# Varying an antibody Fv against 5-nitrosalicylic acid 1,2-dioxygenase

The surface that this antibody covered on bacterial 5-nitrosalicylic acid 1,2-dioxygenase consisted mostly of loops, with a short stretch of helix and part of a strand. It mixed small nonpolar side chains and aromatic rings with charges of both signs.

Target sequence: MMEQPVYSAQAMEAARKDEAWGSLRWLASGRIGNAEGLTLGRVLIRKGAENPRHCHPNCEELLYLMRGRLEHTLGDETYTLEAGDTLRIPKGVFHNARSTGDEDADMIVAYDSADRQFVLEQP

Starting Fv: VH: QVQLVQSGAEVKKPGASVKVSCKASGYTFDGDAINWVRQAPRQGLEWMGMIAPLFGKTRYAQKFKDRVTMTRDTSTSTVYMELSSLRSEDTAVYYCARSDEYVDSYTTLPYWGQGTLVTVSS VL: DIVMTQTPLSLSVTPGQPASISCRSSESLDKGPPLPKLYWYLHKPGQPPQLLIYLVSYRFSGVPDRFSGSGSGTDFTLKISRVEAEDVGVYYCMQGTEYWVTFGGGTKVEIK

Predicted structure:
């Protein structure tokens, strides 16, 4: 059966994955079955929290910050993002984000693979 | 911390069916795939299949495809594995294992249930 | 199905000495993403399996740096630089290509 091309807001909420630092919703991916070449996600990082340092060996990432403020690492560098900013994260570069604004950081992330790999940085 | 809690040990006769449950607990909604792996006495680990999140798509190992059914109940964060037409060689410990997006893909298995012993004897 | 073959079937190791376990796949695991979906687990009696290495060479959180993985194509290796008593158990390689999983037959590691 062909999947419906419209993914409802209700389905997005049902796909929410809660973490200690925030939440993650995969909106489209090959893993879900509604994309063949891309992954799209929505990420919330709670005020004052941060996600773990990691990289994507097989794909680049674009991050669009809708709300909040981030201190975002990219390799050995750190960048500040304000609402409306876009960050490009090259494949294989270790990165993470800390939510530093007055509210939770809310962002859209996109990857140029339907099956993104994820590797945690080790000490 | 993620925990997977499986249903208790079962004793079955040949030809019967068994249904093992696997319940996830913690903050995480059950958006990750659940894999089932068994180990018969003096044998290695054997993958039986997986059930993906959201739409419930399944992948069954060829050996089990005619006898296994995996289902999920999102309201209770529980996955079930049912194996039918049981034989004595189906005596094994059955594990559920959950993927984590922060350790790669649906087939990367950092979190395992405690195991469920199913004994099939006449 | 991709068949995974482990050697040796068992190892008896003096504490502090290295160990090496080989895993060979019946076909190349270079099948899409740049890193093969090749994993190593340790299974101790009375416990569920524990993930050691993912994507050929990446250690899972909390795994000591004496464990290392390497390989490509059809040939993969797990090395333990200095075997400790807590490392006793059965080691399994696993492949997860295209959402299909097969395990190697296992390698039992014991202390002499």
């Amino acid at each position: 059966m062909m999947e419906q091309p419209v993914y409802s807001a209700q389905a997005m909420e049902a796909a929410r994955k809660d973490e200690a630092w925030g939440s993650l919703r995969w909106l489209a991916s090959g893993r879900i079955g509604n994309a063949e070449g891309l992954t799209l996600g929505r990420v919330l990082i709670r005020k004052g929290a941060e996600n773990p340092r990691h990289c994507h060996p097989n794909c680049e990432e674009l991050l669009y910050l809708m709300r909040g403020r981030l201190e975002h690492t990219l390799g050995d560098e750190t960048y500040t993002l304000e609402a409306g900013d876009t960050l490009r994260i090259p494949k294989g570069v270790f990165h993470n984000a800390r939510s530093t604004g007055d509210e939770d950081a809310d962002m859209i992330v996109a990857y140029d693979s339907a099956d993104r790999q994820f590797v945690l940085e080790q000490p | 911390q993620v925990q997977l809690v499986q249903s208790g040990a079962e004793v079955k006769k040949p030809g019967a069916s068994v249904k093992v449950s696997c319940k996830a607990s913690g903050y995480t909604f059950d958006g990750d795939a659940i894999n089932w792996v068994r180990q018969a006495p003096r044998q290695g680990l054997e993958w039986m299949g997986m059930i993906a999140p959201l739409f419930g798509k399944t992948r069954y190992a060829q050996k089990f495809k005619d006898r296994v059914t995996m289902t999920r109940d999102t309201s209770t964060s529980t996955v079930y594995m049912e194996l039918s037409s049981l034989r004595s060689e189906d005596t094994a410990v059955y594990y559920c294992a959950r993927s984590d997006e922060y350790v790669d893909s649906y087939t990367t298995l950092p979190y395992w249930g405690q195991g469920t012993l199913v004994t099939v004897s006449s | 199905d991709i068949v995974m073959t482990q050697t040796p079937l068992s190892l008896s190791v003096t504490p502090g000495q290295p160990a090496s376990i080989s895993c060979r796949s019946s076909e190349s695991l270079d099948k899409g993403p740049p890193l093969p979906k090749l994993y190593w687990y340790l299974h101790k009696p009375g416990q569920p399996p524990q993930l050691l290495i993912y994507l050929v060479s990446y250690r899972f959180s909390g795994v000591p740096d004496r464990f290392s993985g390497s390989g490509s194509g059809t040939d993969f290796t797990l090395k333990i630089s200095r075997v400790e008593a807590e490392d006793v158990g059965v080691y399994y390689c696993m492949q997860g290509t295209e959402y299909w999983v097969t395990f190697g037959g296992g390698t039992k590691v014991e202390i002499k």

Nothing was assayed: all structures and effects on binding were predicted by a model. Binder residues carry the label HC (heavy chain) or LC (light chain), and unlabelled residues belong to the target. Numbering runs sequentially along each chain and follows no antibody scheme. Each mutant was built from, and compared with, the best design so far, called the incumbent.

## HC Asp30 to Leu

What changing HC Asp30 to Leu did, basically, was boost predicted binding. In CDR-H1, the aspartate had no lasting partner, whereas leucine rested against the target's helical Ala14 and Ala15. HC Thr28 also gained contact with Ala15. Alanines offer a carboxylate little, so covering them with a nonpolar side chain probably explained the gain. This mutant became the incumbent.

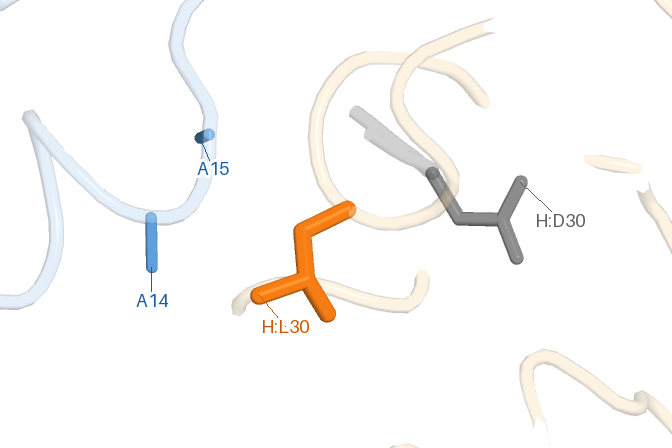
HC Asp30 to Leu, with the old binder laid onto the new pose, showing the old side chain in gray, the new in orange and target Ala14 and Ala15 in blue. Dashes in these pictures mark polar contacts in a single prediction; a bond that most other predictions lack is treated as absent in the text.

## HC Tyr106 to Ile and LC Pro34 to Gly

Changing HC Tyr106 to Ile and LC Pro34 to Gly produced tighter modelled binding than the incumbent's. In CDR-H3, isoleucine preserved the tyrosine's contact with target Arg31 and added a backbone hydrogen bond to Asp115. In CDR-L1, proline had lain against Pro57 and Asn58, while glycine only grazed them and Gln117. The new bond or a freer loop may have helped, but neither change was tried alone. Both were carried forward.

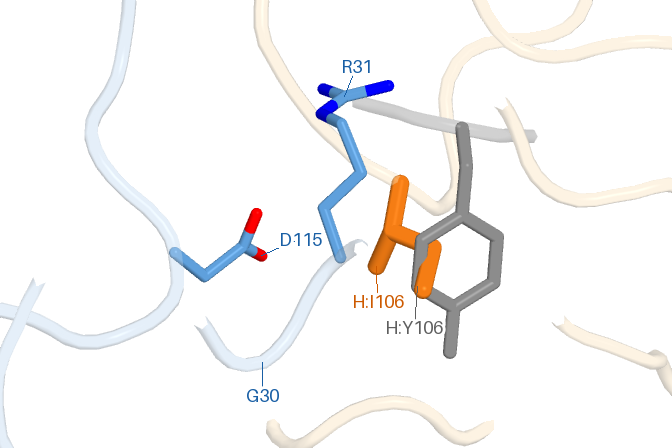
HC Tyr106 to Ile, with target Gly30, Arg31 and Asp115.

## LC Tyr99 to Arg

Changing LC Tyr99 to Arg rendered the binder neither more nor less potent in predicted binding. The CDR-L3 tyrosine had leaned on target Asp115, whereas arginine merely brushed it and Gly30, forming no salt bridge despite the opposite charges. HC Ser105 also lost its hydrogen bond to Asp115. The incumbent stayed.

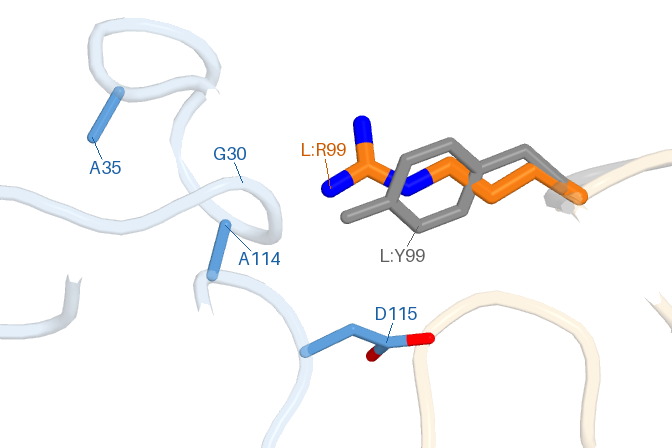
LC Tyr99 to Arg, with target Gly30, Ala35, Ala114 and Asp115.

## HC Leu54 to Gln and HC Lys57 to Phe

CDR-H2 was modified by changing HC Leu54 to Gln and HC Lys57 to Phe, and computed affinity held steady. Glutamine retained the leucine's contacts with target Ala15 and Ile32, and replaced packing against Ala11 with a hydrogen bond to its backbone. Phenylalanine gave up the lysine's salt bridge to Glu3, still touched Gly33 and reached Ile32.

Elsewhere, LC Tyr99 met Gly30, but HC Ala52 left Ile32, HC Phe55 left Asn34, and HC Ser105 lost its bond to Asp115. Gains and losses may have cancelled. Neither change was kept.

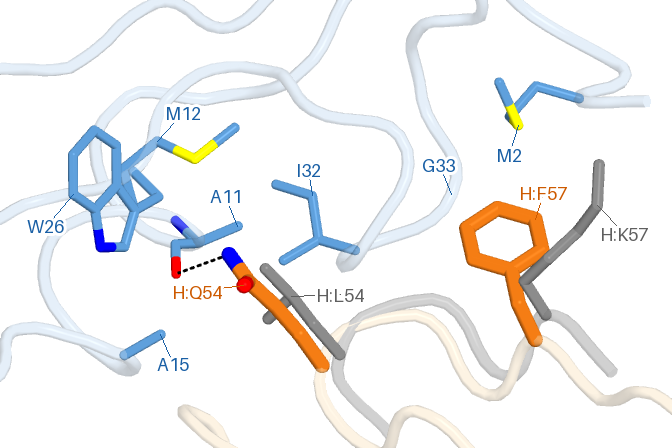
HC Leu54 to Gln and HC Lys57 to Phe, with target residues including Ala11, Ala15, Ile32 and Gly33.

## LC Arg59 to Thr

The story of the LC Arg59 to Thr mutant was that it was predicted to bind about the same. This CDR-L2 arginine had only skimmed target Gln122, and threonine found no steady partner, so there was apparently little to lose. The incumbent remained.

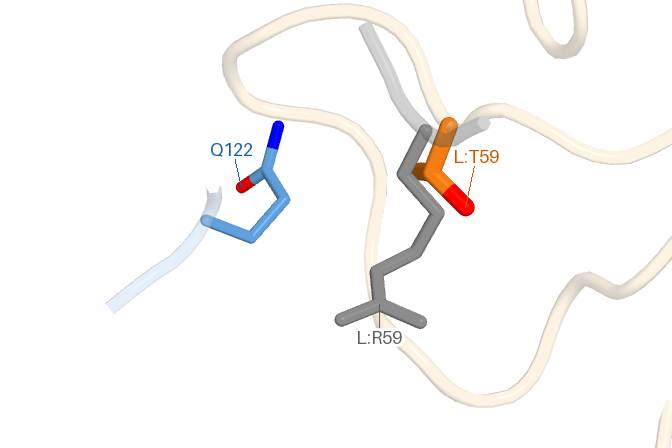
LC Arg59 to Thr, with target Gln122.

## LC Leu55 to Asn

In essence, changing LC Leu55 to Asn left predicted binding as it was. This CDR-L2 position exchanged packing against target Gln117 for a hydrogen bond to it, plausibly an even trade, since glutamine offers both methylene groups and an amide. HC Asp104 gained a bond to Gln117, HC Tyr102 reached Leu24, and HC Thr28 met Lys17. Bonds from HC Thr28 to the Arg16 backbone and from HC Ser105 to Asp115 disappeared. Leucine was retained.

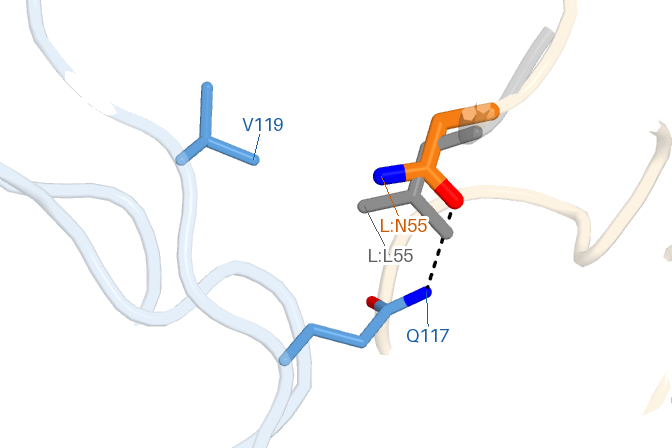
LC Leu55 to Asn, with target Gln117 and Val119.

## HC Ile106 to Asp

Compared with the incumbent, HC Ile106 to Asp produced equivalent modelled binding. Aspartate still lay against target Arg31, without a salt bridge, but lacked the backbone bond to Asp115. HC Ser105 lost its own bond to Asp115, and HC Ala52 parted from Ile32. The contacts did not explain why these losses were tolerated, but a nonpolar side chain seemed optional here. Isoleucine stayed.

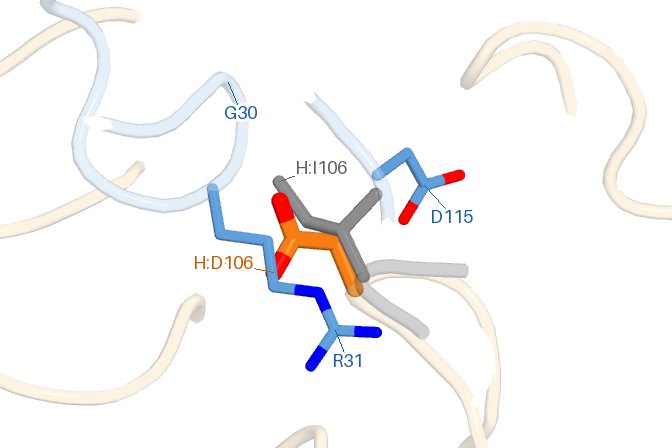
HC Ile106 to Asp, with target Gly30, Arg31 and Asp115.

## HC Ala33 to Pro

Changing HC Ala33 to Pro rendered the binder more potent at binding in the prediction. Alanine had made no stable contact from this CDR-H1 position, while the proline ring settled against target Arg31. HC Tyr102 gained contact with Leu24, although the bond from HC Ser105 to Asp115 was lost. Proline adds nonpolar surface and restricts the backbone, and either could have contributed. This mutant became the incumbent.

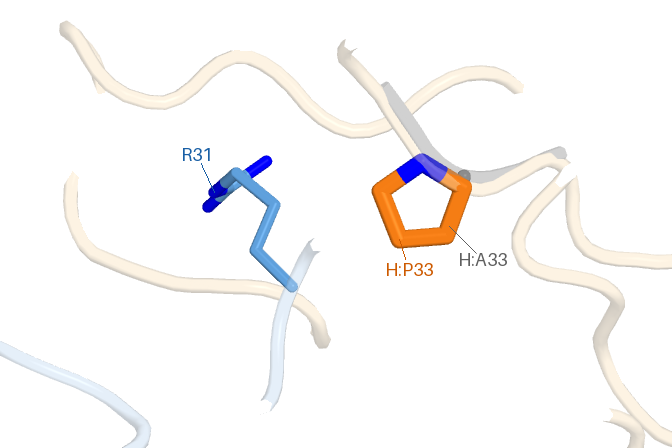
HC Ala33 to Pro, with target Arg31.

## LC Gly34 to Ser

With CDR-L1 modified by LC Gly34 to Ser, expected affinity held steady. Serine sat against target Pro57, which glycine had only grazed, and HC Asp104 gained a hydrogen bond to Gln117. Perhaps offsetting this, LC Pro33 left Asn58, and backbone-mediated bonds from HC Thr28 to Arg16 and from HC Ser105 to Arg31 were lost. Glycine was kept.

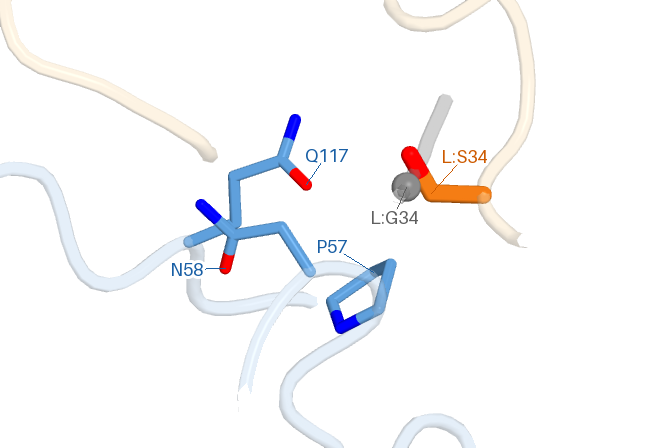
LC Gly34 to Ser, with target Pro57, Asn58 and Gln117.

## HC Asp104 to Gly

For the HC Asp104 to Gly mutant, the upshot was better predicted binding. Both residues joined CDR-H3 to target Phe118 through a hydrogen bond between backbones, so the contacts did not explain the gain. Glycine may have eased the loop's conformation or avoided the cost of drawing a charge out of water. The change was carried forward.

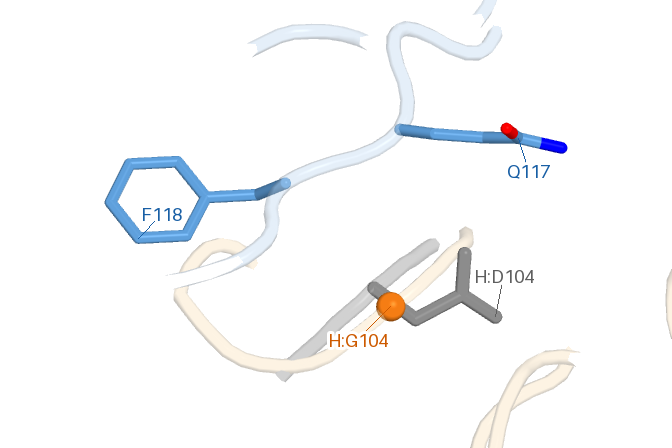
HC Asp104 to Gly, with target Gln117 and Phe118.

## HC Glu101 to Asp

What HC Glu101 to Asp did, on balance, was leave computed binding unchanged. The CDR-H3 glutamate had nestled among target Lys17, Trp26 and Arg31, hydrogen bonding to Trp26 and forming salt bridges with Lys17 and Arg116. The shorter aspartate kept the Lys17 and Trp26 interactions, bridged to Arg31 and held Arg116 through a backbone bond instead. HC Thr28 lost contact with Lys17. This basic patch seemed to accommodate either acid, and the incumbent stayed.

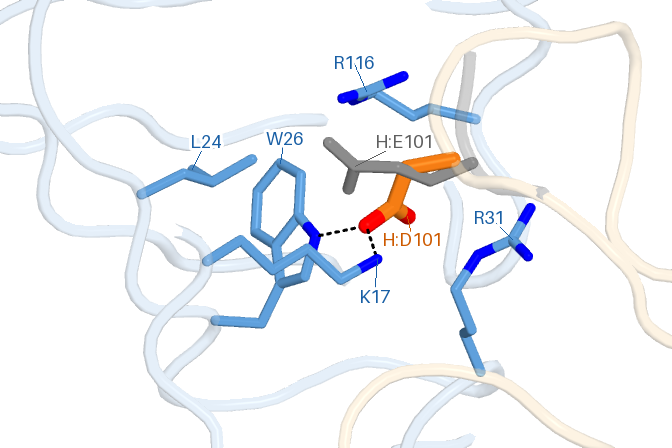
HC Glu101 to Asp, with target Lys17, Leu24, Trp26, Arg31 and Arg116.

## HC Ser99 to Gly

Changing HC Ser99 to Gly produced predicted binding equivalent to the incumbent's. This CDR-H3 serine had hydrogen bonded to target Arg31, which glycine scarcely reached. The bond was probably worth little, perhaps because other binder residues also held Arg31. Serine was retained.

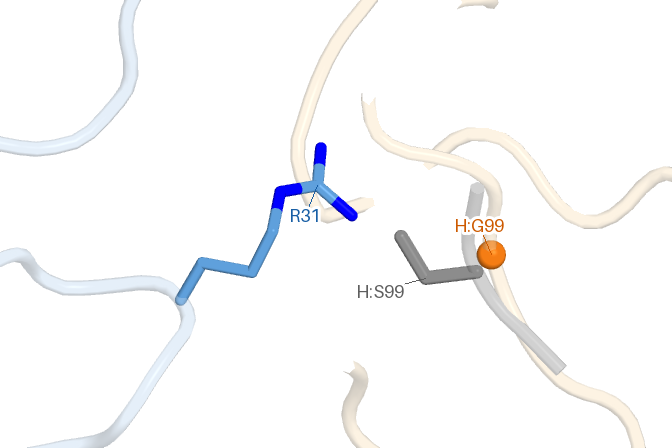
HC Ser99 to Gly, with target Arg31.

## HC Glu101 to Gln

Changing HC Glu101 to Gln made the Fv neither a stronger nor a weaker binder in the model. Glutamine preserved the packing against target Lys17, Trp26 and Arg31 and the hydrogen bond to Trp26, but lost the salt bridges. HC Tyr102 also left Leu24. Together with the aspartate mutant, this suggested that fit and hydrogen bonding mattered more here than charge. Glutamate stayed.

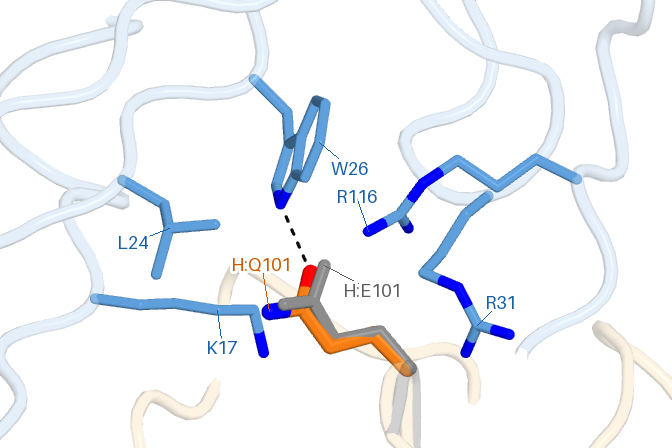
HC Glu101 to Gln, with target Lys17, Leu24, Trp26, Arg31 and Arg116.

## HC Asp100 to Tyr

As for the HC Asp100 to Tyr mutant, it was expected to bind about the same. This CDR-H3 aspartate had bridged to target Lys17 in the starting design, but in the incumbent it only brushed Arg31, as did tyrosine. HC Gly31 gained a backbone bond to Lys17, HC Glu101 traded packing against Arg31 for a salt bridge, and HC Ser105 lost its backbone bond to Arg31. The ring apparently found no useful surface, and the change was not kept.

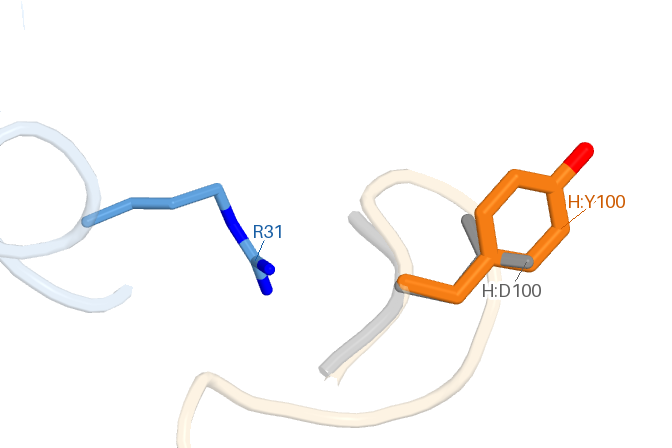
HC Asp100 to Tyr, with target Arg31.

## The final design

The best design combined HC Asp30 to Leu, HC Ala33 to Pro, HC Asp104 to Gly, HC Tyr106 to Ile and LC Pro34 to Gly. It ranked far above the start in predicted binding, and its interface was modelled with confidence.

Final Fv: VH: QVQLVQSGAEVKKPGASVKVSCKASGYTFLGDPINWVRQAPRQGLEWMGMIAPLFGKTRYAQKFKDRVTMTRDTSTSTVYMELSSLRSEDTAVYYCARSDEYVGSITTLPYWGQGTLVTVSS VL: DIVMTQTPLSLSVTPGQPASISCRSSESLDKGPGLPKLYWYLHKPGQPPQLLIYLVSYRFSGVPDRFSGSGSGTDFTLKISRVEAEDVGVYYCMQGTEYWVTFGGGTKVEIK

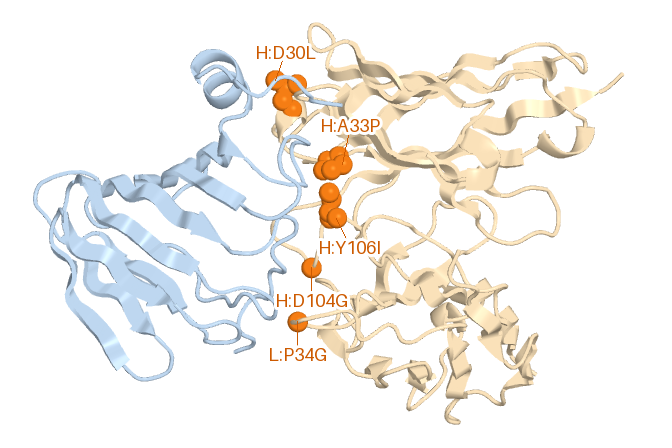
The whole final complex, with the target pale blue, the binder pale orange and side chains that differ from the start as orange spheres.

## What this target wants from a binder

The predictions favored nonpolar cover for the target's helix and the nearby loop: HC Leu30 on Ala14 and Ala15, and HC Pro33 on Arg31. HC Leu54 and HC Phe55 lay over Ile32. In CDR-H3, they favored glycine at HC 104, with its backbone paired to Phe118. HC 101 accepted an acid or an amide that bonded to Trp26, and HC 106 accepted isoleucine or aspartate against Arg31.

HC Asp32 bridging to Lys17 and Arg31, HC Tyr102 against Glu19, Leu24 and Phe118, and LC Lys37 bridging to Asp115 also carried the modelled interface, although they were never varied.

No mutant ranked clearly below its incumbent, so the things to avoid were those that the favored changes replaced: aspartate at HC 30 or HC 104, alanine at HC 33, and the combination of HC Tyr106 with LC Pro34. Simply placing a charge near its opposite, as at LC 99 or HC 106, brought no predicted gain.